# Changing a minibinder against a Rieske domain-containing protein

The surface covered on this target, a Rieske domain-containing protein, was a patch of strands and neighbouring loops, with aliphatic side chains and glycines interspersed among charged residues. The binder was a helical miniprotein of 94 residues. All structures and binding effects here were computed, and only experiments could confirm them.

Target sequence: MAVSQRKPGDINPNDQILIARTDRPGTDYLQYVWVLVCARRNPGGAICGHRYGANGSDFHIRKCPSCQRGAAGLDIEGLL

Starting binder: GSPFSERDFRRVAEAFARLYRGQPGPLSKWEFLALAVLAAREAAREAGLPVSDSERFDAAISERLERRAEKLVGMSPENARTWKEMLEELKRRQ

Predicted complex (target, then binder):
């Protein structure tokens, strides 16, 4: 239960990083949509860098849609 | 005194440099922020800080770096060295 308030800079176990909160309510109607970035490093050492949106309530289990076969993220293109 | 000392900045700058060496080409704003967060975590781990202190460390770094990231969009390896120099300057002002 101890889901802390989400903050920019939080990292989950799959190396997804909360970068910024948007003002858009999440599709779960519990928290806001966040901008996430995948920081998983590839064998060459570069981070993935994939940017996507996700509900804050899902953050702790999110996997990158691009390199970890995670669920598709929410569109954030108009929010930046 | 502050909870985010000159030594903390040095640790972050050193970790960032190590992480950046593996990153090709210019950094987007988002890649820069992600590397900065990773660098803060590496620095905290090297200092032996508990998880709660690590979260505080991450927040302080992220807040400062977010304000600077917009000026660093499209950062090249040369600009990455300049960012490292700016971190050194922040250390001198502590």
């Amino acid at each position: 239960m101890a889901v802390s308030q989400r903050k920019p800079g939080d990292i989950n176990p799959n190396d997804q990083i909360l970068i910024a909160r948007t003002d858009r309510p999440g599709t779960d109607y519990l928290q806001y949509v966040w901008v996430l970035v995948c920081a998983r490093r590839n064998p060459g050492g570069a981070i993935c860098g994939h940017r996507y949106g996700a509900n804050g309530s899902d953050f702790h289990i999110r996997k990158c849609p691009s390199c970890q076969r995670g669920a598709a993220g929410l569109d954030i293109e108009g929010l930046l | 005194g502050s909870p985010f000392s000159e030594r903390d900045f040095r640790r972050v700058a050193e970790a960032f440099a190590r992480l950046y060496r593996g990153q090709p080409g210019p950094l987007s704003k988002w890649e820069f922020l992600a590397l900065a967060v990773l660098a803060a975590r590496e620095a905290a781990r090297e200092a032996g800080l508990p998880v709660s202190d690590s979260e505080r460390f991450d927040a302080a770094i992220s807040e400062r770096l977010e304000r600077r990231a917009e000026k660093l969009v499209g950062m090249s390896p040369e600009n990455a060295r300049t960012w490292k120099e700016m971190l050194e300057e922040l250390k001198r002002r502590q």

Each mutant was built on, and compared with, the best design so far, called the template.

## 1. L19A, E31W, L35R

Predicted affinity class for L19A, E31W and L35R: compromised. The changes trimmed a leucine in helix 1, and put a bulky ring and a positive charge on helix 2. Neither the starting binder nor this mutant could be placed reliably on the target, so contacts could not explain the drop. The starting binder remained the template.

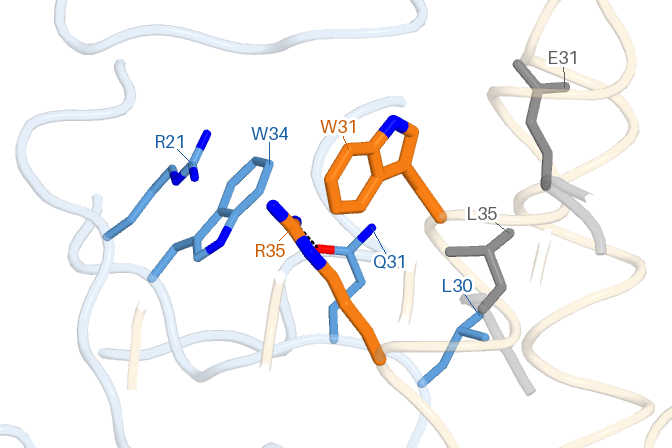
L35R and E31W, with the old binder laid onto the new pose, old side chains in gray, new ones in orange, and target Arg21, Leu30, Gln31 and Trp34 in blue. In every panel, a dashed line is a polar contact in that particular model; the discussion ignores those that don't recur across predictions.

## 2. G22E, M75L

Here's what G22E and M75L did to this binder: they raised predicted affinity. A credible binding mode appeared, in which the new Glu22 on helix 1 formed a salt bridge with target Arg41 and rested against target Gly45. Binder Leu75, in a loop, made no lasting contact. The charge pair seemed the likelier contributor, although neither change was tested alone. Both were carried forward.

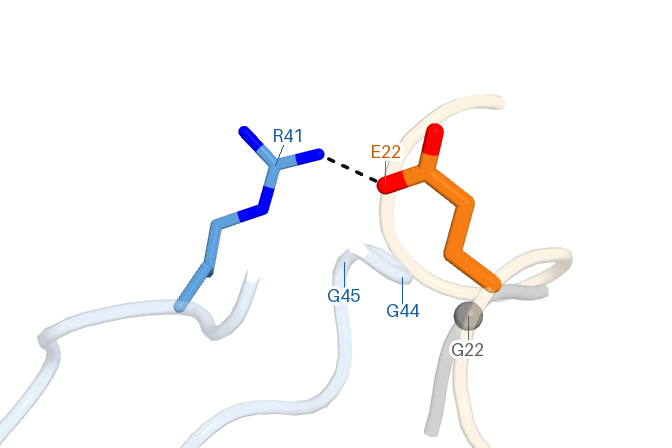
G22E beside target Arg41, Gly44 and Gly45.

## 3. E22P, L38Q

With E22P and L38Q, the binder was predicted to rank far below the template. Binder Glu22 had paired with target Arg41, while Leu38 on helix 2 had lain against target Ala39 and Arg41. The mutant had no dependable placement. Proline removed the charge and may have distorted the helix, and glutamine may have been too polar for the leucine's spot. Neither was kept.

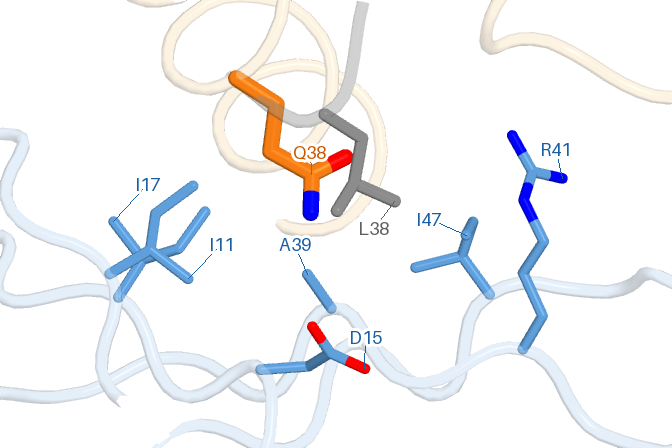
L38Q with target Ile17, Ala39, Arg41 and Ile47.

## 4. A34Y, V37Y, E55R

The model suggested that A34Y, V37Y and E55R left affinity far lower than before. On binder helix 2, Ala34 had grazed target Ile17, Ala39 and Ile47, and binder Val37 had sat against target Gly9 and Ile17. Binder Glu55, on helix 3, had no regular partner. The binding mode became uncertain, perhaps because two tyrosines could not fit where the helix ran so close to the target. The template stood.

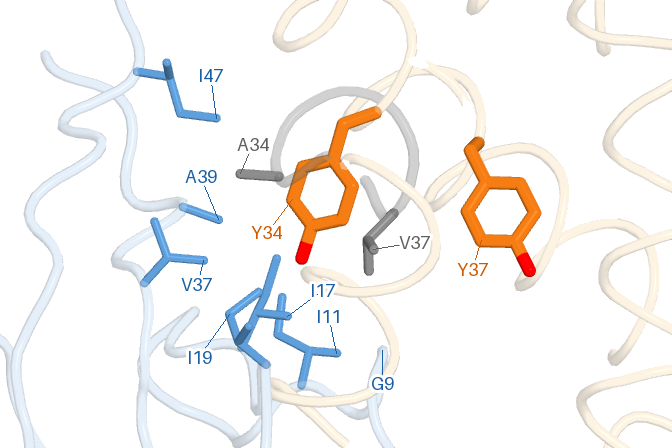
A34Y and V37Y laid onto the earlier pose, near target Gly9, Ile17, Ala39 and Ile47.

## 5. R56I, E63G

Against the target, the R56I and E63G form was predicted to perform far better than the template. Neither binder position, 56 in helix 3 or 63 in a loop, held a contact before or after, but the pose shifted. Binder Trp30 reached target Val37, binder Arg41 formed a salt bridge with target Asp15, and binder Asp53 hydrogen-bonded to the backbone of target Ile11. Packing was lost between binder Glu22 and target Gly45, and between binder Arg41 and target Ile11.

The benefit was presumably indirect, perhaps from a more flexible loop letting the helices settle differently. This mutant became the template.

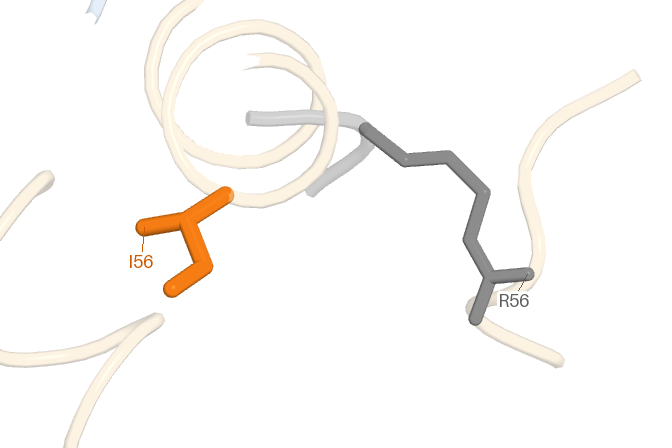
R56I, with the old binder laid onto the new pose and no target residue close enough to draw.

## 6. R21K, E55D

What R21K and E55D did, basically, was reduce predicted binding sharply. Both preserved charge, and neither binder Arg21 on helix 1 nor binder Glu55 on helix 3 had consistently touched the target. Even so, the mutant could not be positioned with confidence. The contacts did not explain this, and the changes were dropped.

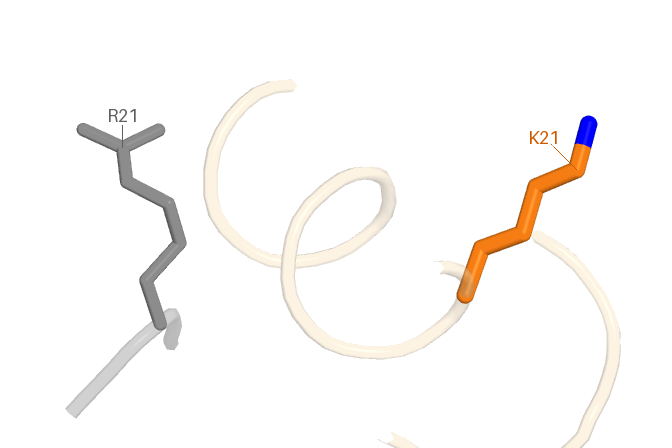
R21K laid onto the earlier pose, with no target residue within drawing range.

## 7. E22L, E31M, L35I

Predicted affinity class for E22L, E31M and L35I: severely compromised. Binder Glu22 had supplied the salt bridge to target Arg41, and Glu31 and Leu35 on helix 2 had both leaned on target Ile47. No trustworthy pose remained. Leucine could not replace the charge pair, which was one plausible cause, and the altered shapes beside target Ile47 were another. The template was retained.

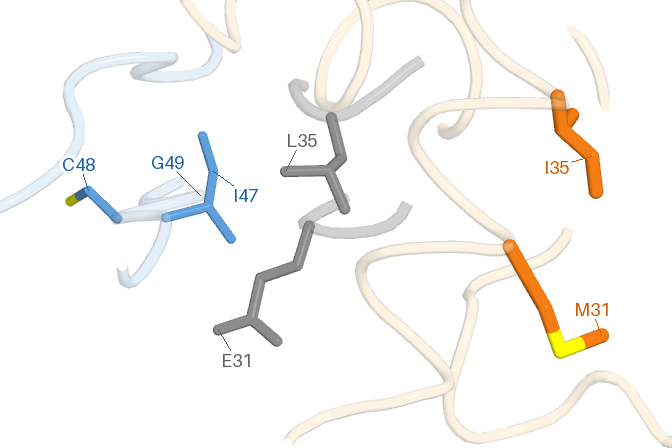
E31M and L35I laid onto the earlier pose, beside target Ile47, Cys48 and Gly49.

## 8. W30Q, A34F, D53I

Here's what W30Q, A34F and D53I did: they greatly lowered modelled affinity. Trp30 on binder helix 2 had spanned target Ile19, Val37, Arg51 and Leu80, and binder Ala34 had fitted against target Ala39 and Ile47. Binder Asp53 had hydrogen-bonded to target Ile11, though near the like charge of target Asp10.

The mutant's placement was unresolved. Losing the broad ring, crowding the alanine site and removing a hydrogen-bond acceptor could each have outweighed any relief from repulsion. Nothing was carried forward.

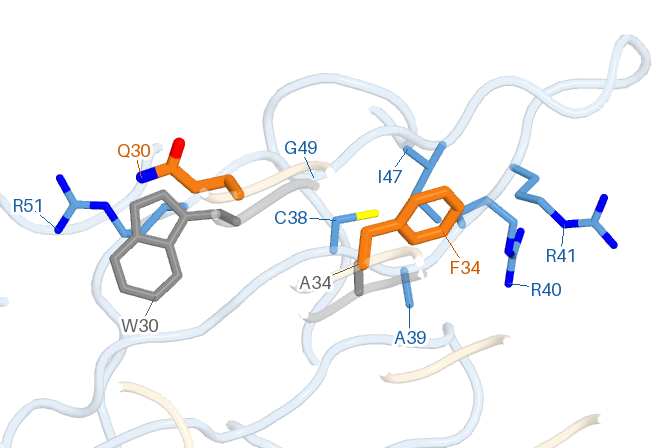
W30Q and A34F laid onto the earlier pose, near target Ala39, Arg41, Ile47 and Arg51.

## 9. W30V, D53I, F57T

With W30V, D53I and F57T, the binder's expected affinity fell far below the template's. Binder Val30 still met target Val37 and Arg51 but missed Ile19 and Leu80. Binder Ile53 lost the backbone hydrogen bond and only brushed target Gly9 and Ile11. On helix 3, Phe57 had covered target Pro8, Gly9 and Ile17, whereas threonine reached only Gly9.

Elsewhere, binder Ala34 lost target Ala39 and Ile47, and binder Arg93 lost target Leu80. New contacts from binder Glu22 to target Gly45 and binder Val37 to target Gly9 apparently could not make up for the thinner packing. The template stayed.

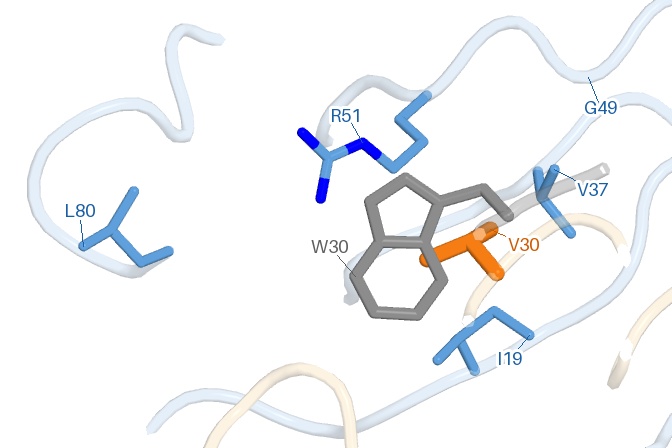
W30V with target Ile19, Val37, Arg51 and Leu80.

## 10. L35A, F57L, E89D

The model suggested that L35A, F57L and E89D left affinity much lower than before. All three shortened a side chain. Binder Ala35 only skimmed target Ile47, binder Leu57 kept target Pro8 and Gly9 but lost Ile17, and Asp89 on helix 5 gave up a faint contact with target Leu80.

Binder Glu31 and Ala34 also came off target Ile47, and binder Trp30 off target Ile19, although binder Arg41 regained target Ile11. Keeping similar chemistry with less reach seemed insufficient, and the mutant was discarded.

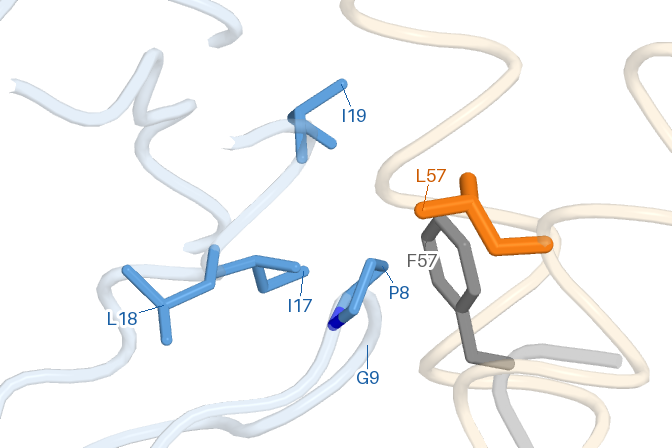
F57L with target Pro8, Gly9, Ile17 and Ile19.

## 11. W30F, F32L, I61T

Against the target, the W30F, F32L and I61T form performed far worse than the template in the prediction. Of these binder residues, only Trp30 had held contacts, with target Ile19, Val37, Arg51 and Leu80. No clear binding mode survived. Phenylalanine may have been too small for that patch, or the changes at binder Phe32 (helix 2) and Ile61 (helix 3) may have loosened the fold. None was adopted.

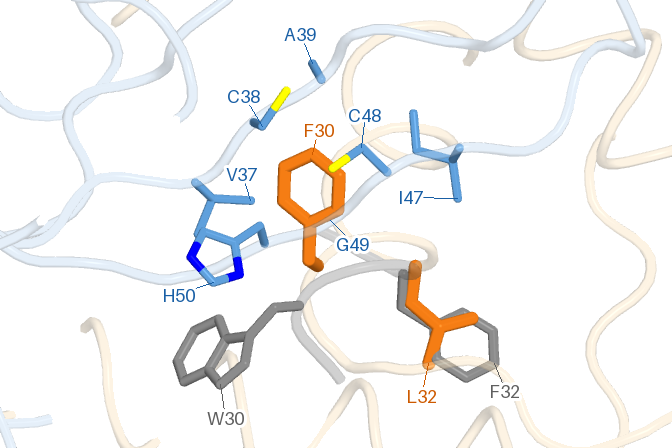
W30F and F32L laid onto the earlier pose, near target Val37, Ala39, Ile47 and Gly49.

## 12. L19E, V37W, L90M

What L19E, V37W and L90M did, basically, was cut predicted binding heavily. Binder Leu19 had rested on target Arg41, binder Val37 on target Ile17, and Leu90 of helix 5 lightly on target Ile19. Although glutamate might have paired with the arginine, the mutant had no reliable pose. As with tyrosine earlier, a large ring at binder position 37 may have lacked room. The template was unchanged.

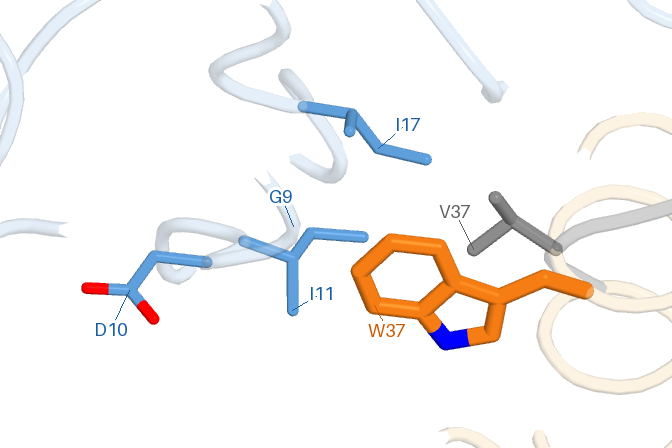
V37W with target Gly9, Asp10, Ile11 and Ile17.

## 13. E31I, R93K

Computed affinity class for E31I and R93K: badly compromised. Binder Glu31 had lain along target Ile47, while Arg93 on helix 5 had hydrogen-bonded to the backbone of target Leu79 and pressed against Leu80. The mutant's position was too uncertain to read contacts from. Lysine kept the charge but perhaps lacked arginine's reach and bonding geometry, and branched isoleucine may have fitted poorly. Both were dropped.

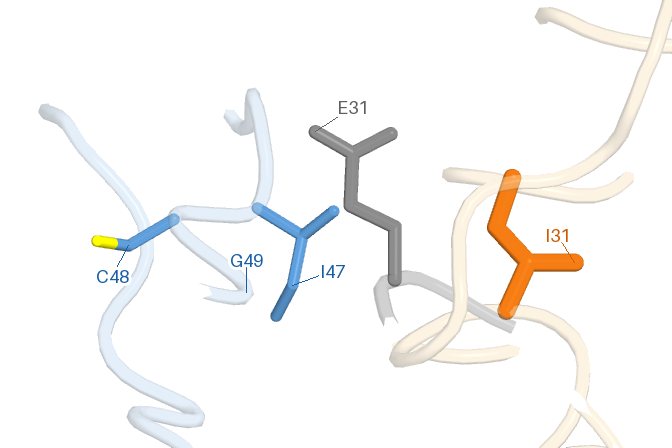
E31I laid onto the earlier pose, beside target Ile47, Cys48 and Gly49.

## 14. E31I, L33A, R41I

Here's what E31I, L33A and R41I did to this binder: they lowered expected affinity steeply. Along helix 2, binder Glu31 had met target Ile47, binder Leu33 had met target Ile19, and binder Arg41 had paired with target Asp15. No convincing complex emerged, plausibly because both packing and a salt bridge were removed. E31I again accompanied a large loss but was not isolated. The template held.

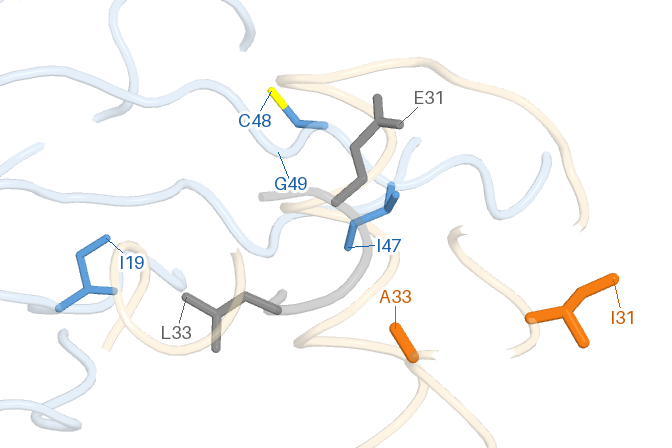
E31I and L33A laid onto the earlier pose, near target Ile19, Ile47, Cys48 and Gly49.

## 15. A47L, D58R, R64E

With A47L, D58R and R64E, the binder was predicted to rank above the template. These positions, on helices 2, 3 and 4 respectively, had no persistent target contact in either form. Binder Glu22 regained target Gly45, while binder Trp30 lost target Ile19. That exchange did not clearly explain the gain, which may have arisen within the binder's own fold. All three changes were carried forward.

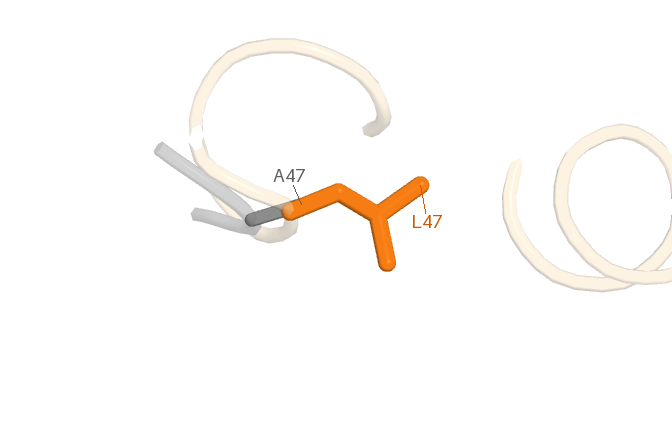
A47L, with no target residue near enough to show.

## 16. E89F, R93T

The model suggested that E89F and R93T left affinity lower than before. On helix 5, Phe89 settled against target Leu80, which glutamate had only grazed. However, binder Arg93 had hydrogen-bonded to the backbones of target Arg21 and Leu79 and contacted Leu80, and threonine kept none of this.

Binder Glu22, Trp30 and Leu90 also lost target Gly45, Leu80 and Ile19, respectively. The added ring seemingly could not repay these losses, and the mutant was set aside.

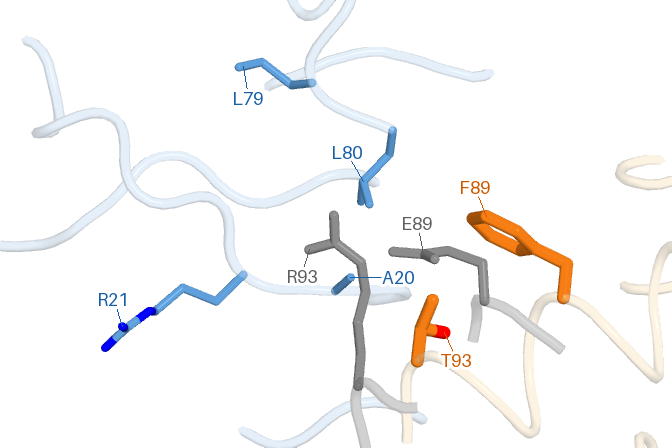
R93T and E89F with target Ala20, Arg21, Leu79 and Leu80.

## The best design and what the predictions favored

Mutant 15 was the overall best, with a confidently modelled interface and predicted binding far better than the starting design's. It carried G22E, A47L, R56I, D58R, E63G, R64E and M75L.

Final binder: GSPFSERDFRRVAEAFARLYREQPGPLSKWEFLALAVLAAREAARELGLPVSDSEIFRAAISGELERRAEKLVGLSPENARTWKEMLEELKRRQ

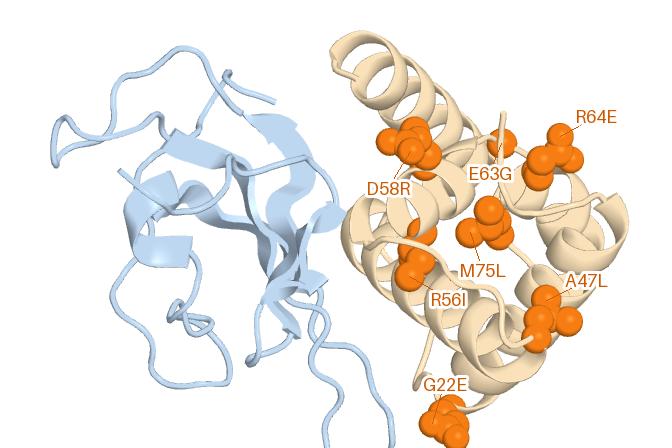
The whole final complex, with the target in pale blue, the binder in pale orange, and side chains that differ from the start as orange spheres.

Of the changed binder residues, only Glu22 steadily touched the target, so positions outside the interface appeared to matter too. Because changes always came in groups, the preferences for individual positions remained inferences.

The predictions favored large aromatics at two binder sites: Trp30 against target Val37, Arg51 and Leu80, and Phe57 over target Pro8, Gly9 and Ile19. They also favored compact binder Ala34 and Val37, with leucines at 33, 35, 38 and 90, together covering target Ile17, Ile19, Ala39 and Ile47. Binder Glu31 lay against that same Ile47, and no mutant with a hydrophobic replacement for it did better.

Polar anchors surrounded this packing. Binder Glu22 paired with target Arg41, while target backbone groups hydrogen-bonded with binder Gln23 (at target Gly45 and Ile47), binder Asp53 (at target Ile11) and binder Arg93 (at target Arg21 and Leu79). The predictions favored keeping those anchors, and avoiding bulky rings at binder positions 34 and 37, smaller side chains at 30 and 57, and loss of the acid at 22 or the arginine at 93.